# Changing a nanobody against an HMA domain

An arginine on one of the target's helices stands out in a site otherwise rich in acidic side chains. The target is an HMA domain-containing protein from Alphaproteobacteria, and the binder is a nanobody.

Target: MKKFKNAILMTTLLIGLSLTSNMAFANTPSQALVTVNGLVCDFCARALDKVFTKQEAVEDIDVNLDTKLITIDFKPEQSLEEEKIKELITDSGYDVVDVEFKE

Starting nanobody: QVQLVESGGGLVQVGGSLRLSCVVSGSISDDYDIGWYRQAPGKRREMVADITSDGIPDYAGSVKGRFTISRDNAKKTSYLQMNNVKPEDTGVYYCRLVGYNIYWGQGTQVTVSS

Backbone model:
């Protein structure tokens, strides 16, 4: 009686863990479009360029602070997570308003 | 308004030399990095060389030892000296400036012929 109870609980736990995995890997985006806000230019495009071009997944970055748009192009079948993009941008002195991923 | 104008492109024989210039116009301080990218037919645009505001160069592995980047802040000009050119150096060469924004020039064609 105890052995069957423990086995059922272990099986149920494993099934529950499997149900929520990995809807995020269905498509690999080719770009992230980041809208930023606020800026006094101690950190201008140079800081962003240095930080993002060191990322293995990044092919190129474009920065236009007049339109407040940062465009990040990824290498084939690579990307950065939204939270990583936000971290790198906020550490560079910008407020992130929006992140949009494109195919 | 910052503008970048490349010049010096053209036809060059394999093993030859060519010098590209990028003139920066507009109201801008010298606190920027500037470099050269190229796009070959059917390929993505790639970094060739970059030089920091402090004059520290960096090169793509494919051009190291053959190309030299320099800058003259008084003339607001970056130079790319291309020596011992190869067929794979053919492409459109773009000047890229990283200052307040990232700025691109219109490009200049380099064609390496045998």
């Amino acid at each position: 009686m105890k052995k069957f109870k423990n086995a059922i609980l272990m099986t149920t736990l494993l099934i529950g863990l499997s149900l929520t995995s990995n809807m995020a890997f269905a498509n690999t985006p080719s770009q992230a479009l980041v809208t930023v806000n606020g800026l006094v230019c101690d950190f201008c495009a140079r800081a962003l360029d240095k930080v993002f071009t060191k990322q293995e997944a990044v092919e190129d970055i474009d920065v236009n602070l007049d339109t407040k748009l940062i465009t990040i192009d990824f290498k084939p079948e690579q990307s950065l997570e939204e939270e990583k993009i936000k971290e790198l941008i906020t550490d560079s002195g910008y407020d992130v308003v929006d992140v949009e991923f494109k195919e | 308004q910052v503008q970048l104008v490349e010049s010096g492109g053209g036809l060059v024989q394999v093993g030859g030399s060519l010098r590209l210039s990028c003139v920066v116009s507009g109201s801008i301080s010298d606190d920027y990095d500037i470099g050269w990218y190229r796009q070959a037919p059917g390929k993505r645009r790639e970094m060739v060389a970059d030089i920091t505001s402090d004059g520290i160069p960096d090169y793509a592995g494919s051009v190291k030892g053959r190309f030299t980047i320099s800058r003259d802040n008084a003339k607001k000009t970056s130079y790319l000296q291309m020596n011992n050119v190869k067929p794979e150096d053919t492409g459109v060469y773009y000047c890229r400036l990283v200052g307040y924004n990232i700025y691109w020039g219109q490009g200049t064609q380099v064609t390496v012929s045998s």

All structures and effects here are computed, with each outcome resting on a model's assessment of the predicted interface. Numbering is sequential along each chain, with no antibody scheme. Each mutant is compared with the template, the best design so far.

## Val98 to Tyr

Q: How does tyrosine fare at this CDR3 position?

A: The calculation strongly disfavors it. Valine rests against the target's helical Ala45, Arg46 and Asp49. The mutant cannot be placed reliably, so contacts offer no explanation.

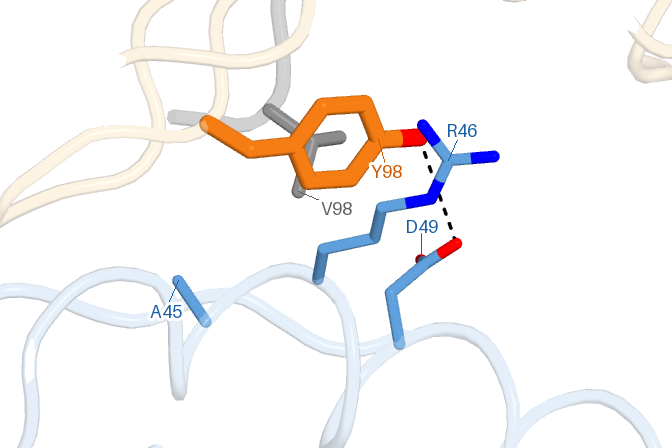
Val98 to Tyr beside target Ala45, Arg46 and Asp49, with the old side chain gray, the new orange and target residues blue. Dashes in these pictures mark polar contacts in a single prediction; the text goes by what most predictions agree on, which may be fewer bonds.

## Asp31 to Glu and Asp33 to Trp

Q: What follows from changing both CDR1 aspartates?

A: The calculation is about indifferent, and the template stays. Both salt bridges to target Arg46 disappear, but both new residues touch target Phe43, Trp33 still meets Arg46, and binder Tyr100 gains a backbone hydrogen bond to target Asp42. Gains and losses may cancel.

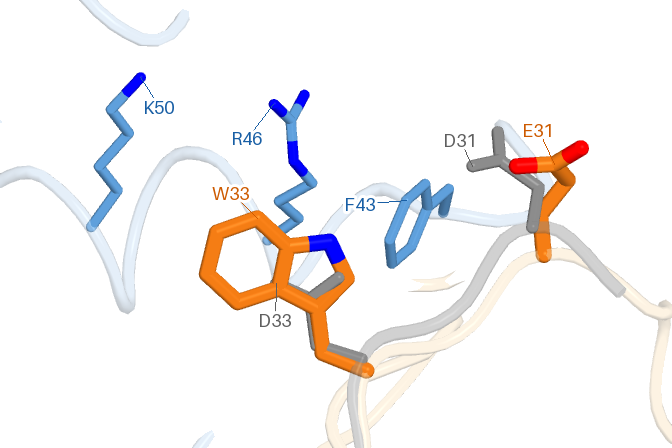
Asp31 to Glu and Asp33 to Trp near target Phe43 and Arg46.

## Ile102 to Arg

Q: What does a positive charge do here in CDR3?

A: It is heavily disfavored. Isoleucine lies along the target strand at Ile61, Asp62 and Val63, sharing a backbone hydrogen bond with Val63. The mutant has no dependable pose; arginine may suit this partly hydrophobic patch poorly.

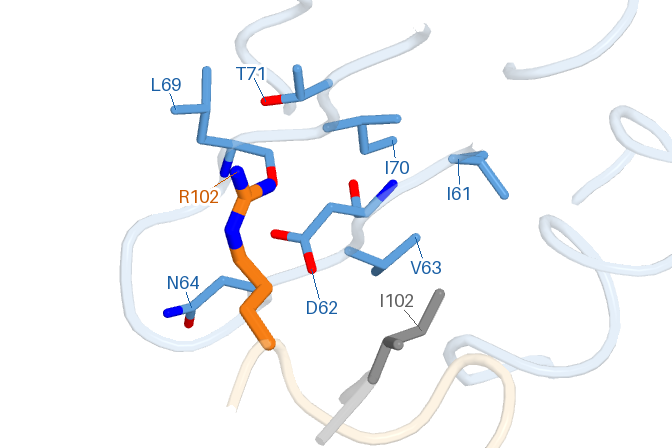
Ile102 to Arg, overlaid on the template's pose, near target Ile61, Asp62 and Val63.

## Asn101 to Glu

Q: And an acid at the neighboring position?

A: The calculation disfavors it by a wide margin. Asparagine touches target Asn64 and hydrogen-bonds to Asp66 and the Leu65 backbone. The mutant's placement is uncertain, but glutamate lacks the amide donor those bonds probably need.

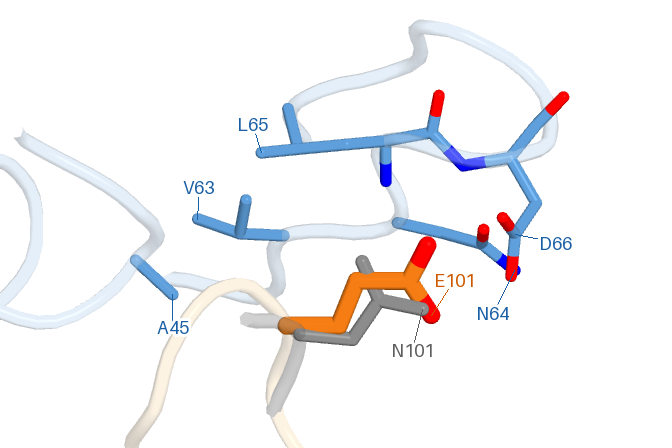
Asn101 to Glu, overlaid on the template's pose, near target Asn64, Leu65 and Asp66.

## Tyr100 to Arg

Q: How does arginine compare with this CDR3 aromatic?

A: It is favored, and the mutant becomes the template. Tyrosine touches target Cys41 and Leu65. Arginine lies along Val40, Cys41 and Asp42, makes a backbone hydrogen bond with Asp42 and forms a salt bridge with Asp66. Binder Gly99 also gains a backbone bond to target Cys44. Matching these acidic loops plausibly outweighs the bonds that binder Asp31 and Ser53 lose with target Arg46.

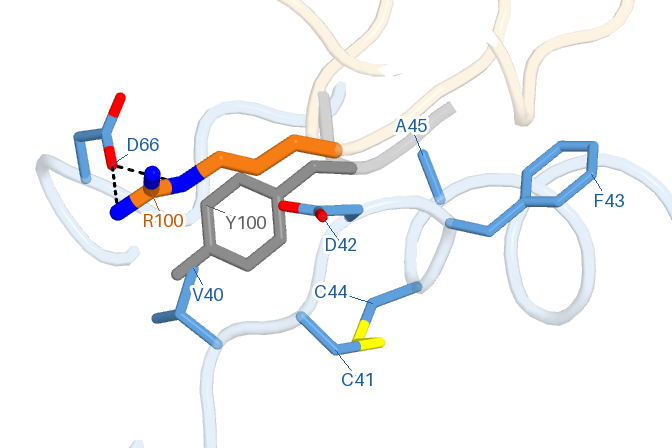
Tyr100 to Arg beside target Val40, Cys41, Asp42 and Asp66.

## Asn101 to Tyr

Q: What happens with a ring in place of the amide?

A: This mutant is sharply disfavored and yields no trustworthy pose. Tyrosine probably cannot reproduce asparagine's short-reach hydrogen bonds to target Leu65 and Asp66.

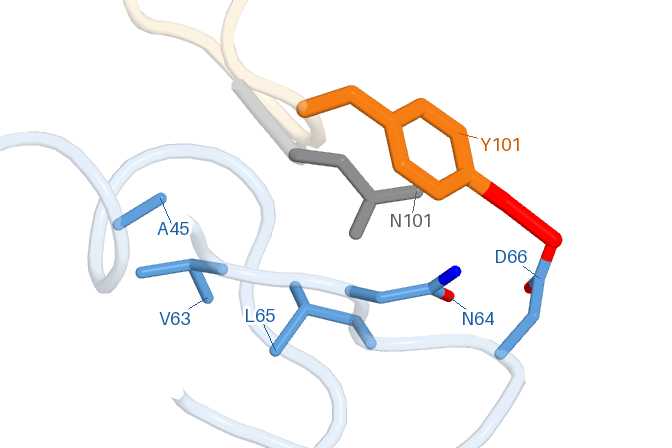
Asn101 to Tyr near target Asn64, Leu65 and Asp66.

## Thr52 to Tyr

Q: How does a larger CDR2 side chain fare?

A: The calculation has no real preference, so threonine stays. Either residue only grazes target Arg46, which suggests a peripheral position.

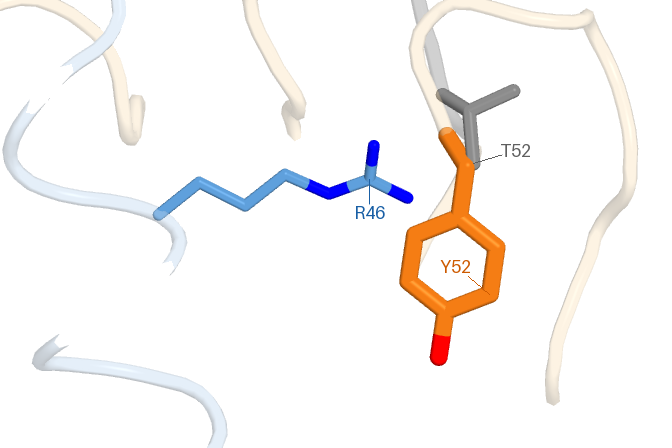
Thr52 to Tyr near target Arg46.

## Asp33 to Gly and Asn101 to Met

Q: What comes of changing CDR1 and CDR3 together?

A: The pair is strongly disfavored. The nanobody adopts a different pose, with Met101 against target Asp60 to Asp62, Thr71 and Asp73, and Gly33 bonding through its backbone to target Asp42. The salt bridge to Arg46 and hydrogen bonds to Leu65 and Asp66 are gone. Either change could be responsible.

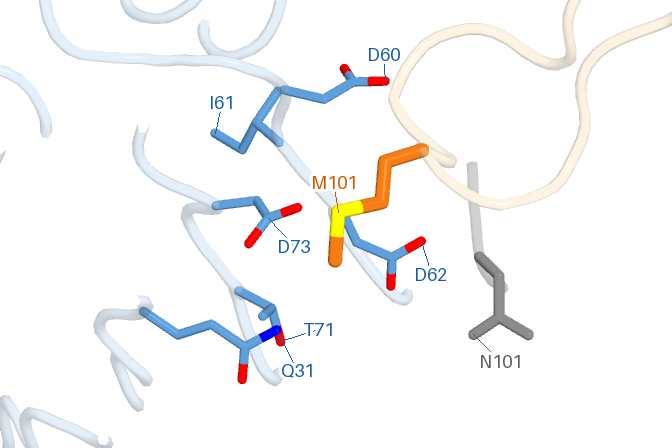
Asn101 to Met, with the old binder overlaid on the new pose, near target Asp60, Ile61 and Asp62.

## Ser29 to Tyr

Q: What does tyrosine do at this CDR1 position?

A: The calculation disfavors it greatly. Serine touches target Asp42, while tyrosine finds no consistent partner. Binder Asp33 and Ser53 lose target Phe43, and Gly99 loses its bond to target Cys44, so the ring may disturb neighboring loops.

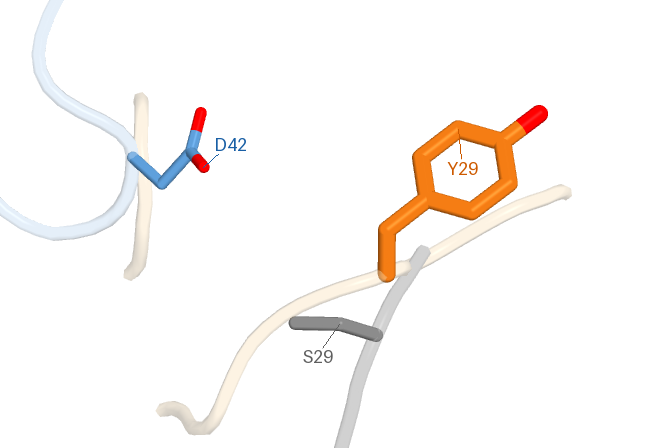
Ser29 to Tyr near target Asp42.

## Val98 to Trp

Q: How does tryptophan fare against the target helix?

A: The calculation favors it, giving a new template. Tryptophan gives up valine's contact with target Ala45, keeps Arg46 and Asp49, and hydrogen-bonds to Asp49. Binder Asp50 gains a salt bridge with target Arg46, while binder Arg45 loses one with target Asp60. The indole's broad face and NH donor may suit this charged pair. Tyrosine's opposite result, on an earlier template, remains unexplained.

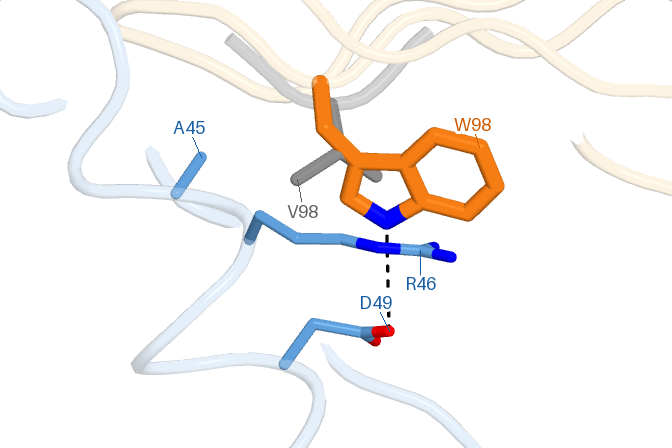
Val98 to Trp beside target Ala45, Arg46 and Asp49.

## Ile102 to Asp

Q: What about a negative charge against the target strand?

A: It is heavily disfavored, with no reliable pose. Aspartate would replace isoleucine's hydrophobic contact with target Ile61 and Val63 by a charge on an already acidic surface.

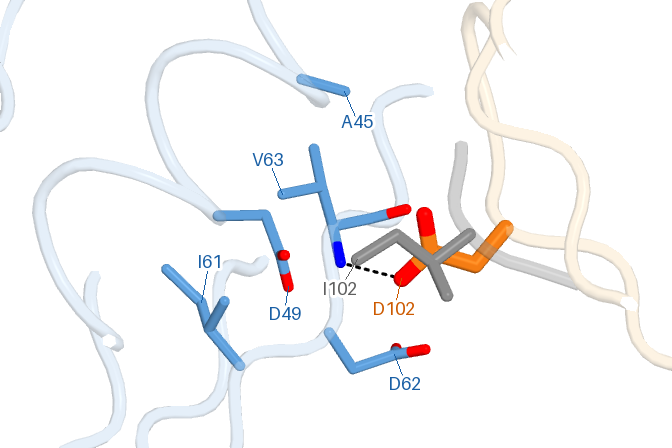
Ile102 to Asp near target Ile61, Asp62 and Val63.

## Ile102 to Pro

Q: And proline at the same position?

A: It too is strongly disfavored, and its placement is unresolved. Proline is nonpolar but has no backbone NH, so it probably disrupts the pairing with target Val63.

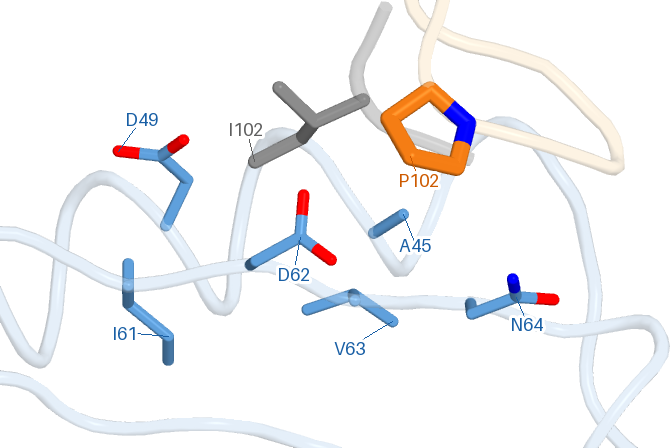
Ile102 to Pro near target Ile61, Asp62 and Val63.

## Ser29 to Gly and Asp31 to Arg

Q: How do these CDR1 changes fare together?

A: The calculation favors the pair, and both enter the template. Glycine loses serine's faint contact with target Asp42, while Arg31 touches target Phe43 just as aspartate does. Contacts do not explain the gain. Loop flexibility or charge complementarity might contribute, but neither change can be credited alone.

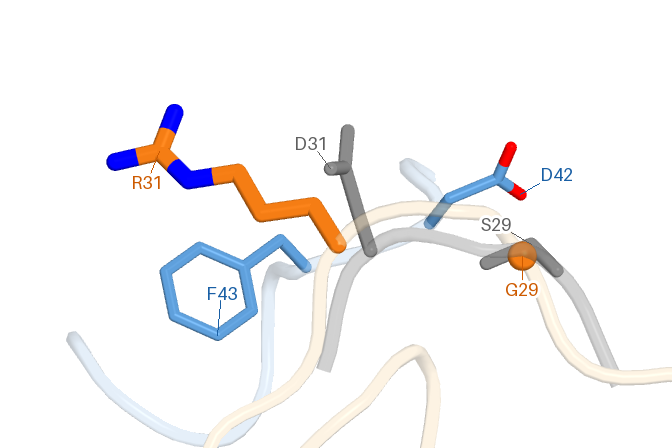
Ser29 to Gly and Asp31 to Arg near target Asp42 and Phe43.

## Trp98 to Asp and Gly99 to Val

Q: What follows from changing both helix-facing residues?

A: This mutant is greatly disfavored and cannot be placed with confidence. Aspartate would face target Asp49 without the indole donor, and valine might crowd glycine's backbone bonds to target Cys44 and Ala45. The two effects cannot be separated.

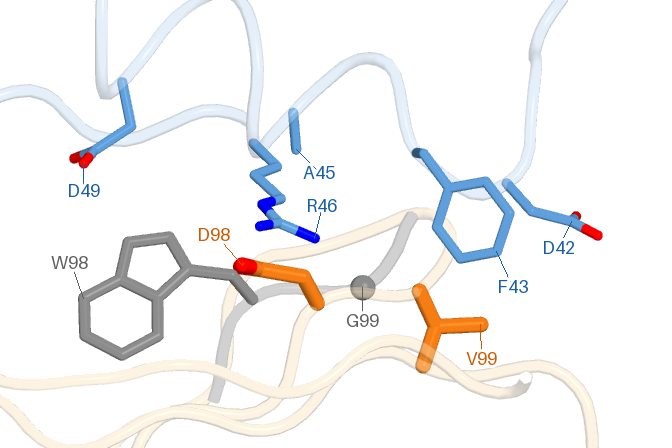
Trp98 to Asp and Gly99 to Val near target Ala45, Arg46 and Asp49.

## Arg31 to Asp and Trp98 to Val

Q: What does restoring these two starting residues do?

A: The calculation disfavors it by a large margin. Asp31 still touches target Phe43 and Val98 regains target Ala45, but the hydrogen bond to Asp49 vanishes, as does binder Asp50's salt bridge to target Arg46. This fits tryptophan's earlier benefit, though position 31 may also matter.

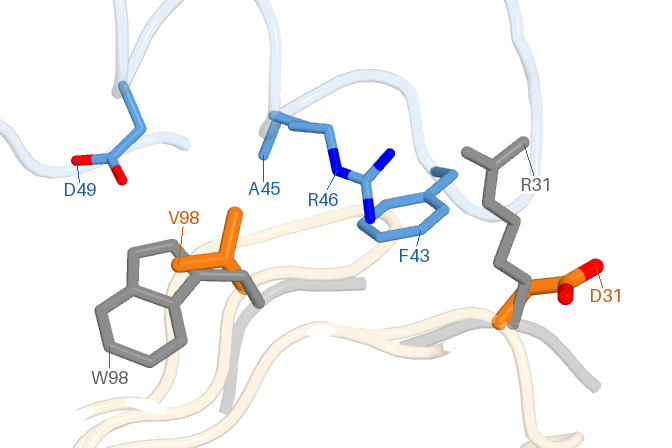
Arg31 to Asp and Trp98 to Val near target Phe43, Ala45, Arg46 and Asp49.

## Arg31 to Asp and Arg100 to Asp

Q: What happens when both charges are reversed?

A: The reversal is strongly disfavored, leaving no dependable pose. The arginines meet target Phe43 and the loops bearing Asp42 and Asp66. Repulsion from those acids is plausible, although neither change is isolated.

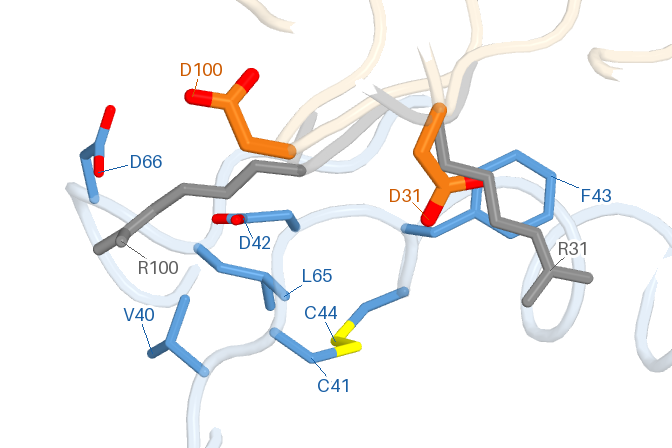
Arg31 to Asp and Arg100 to Asp, overlaid on the template's pose, near target Asp42, Phe43 and Asp66.

## The resulting design

The best design carries Ser29 to Gly, Asp31 to Arg, Val98 to Trp and Tyr100 to Arg. The calculation strongly favors it over the start and predicts its interface confidently.

Final nanobody: QVQLVESGGGLVQVGGSLRLSCVVSGSIGDRYDIGWYRQAPGKRREMVADITSDGIPDYAGSVKGRFTISRDNAKKTSYLQMNNVKPEDTGVYYCRLWGRNIYWGQGTQVTVSS

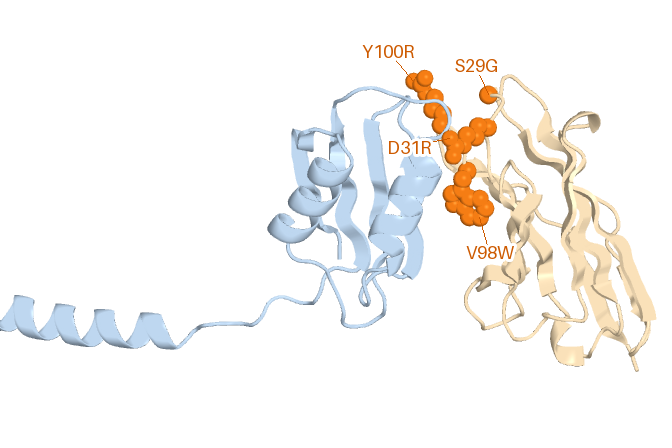
The final complex, target pale blue and binder pale orange, with changed side chains as orange spheres.

## What this target wants

The predictions favor an interface carried by CDR3. Binder Arg96 pairs with target Asp49 and Asp60, and Arg100 with target Asp66. Trp98 supplies a ring and a donor against the helix, while Gly99 bonds to it through the backbone. Asn101 offers a short amide to target Leu65 and Asp66, and Ile102 brings a hydrophobic side chain and backbone pairing to the strand.

Outside CDR3, binder Asp33 and Asp50 meet target Arg46, and framework Arg44 meets target Glu59. Gly29 and Arg31 are favored as a pair, while position 52 tolerates tyrosine.

The predictions argue against tyrosine at 29 or 98, replacing Asn101, and charge or proline at 102. Mutants that add an acid to CDR3 are consistently disfavored, though some carry a second change.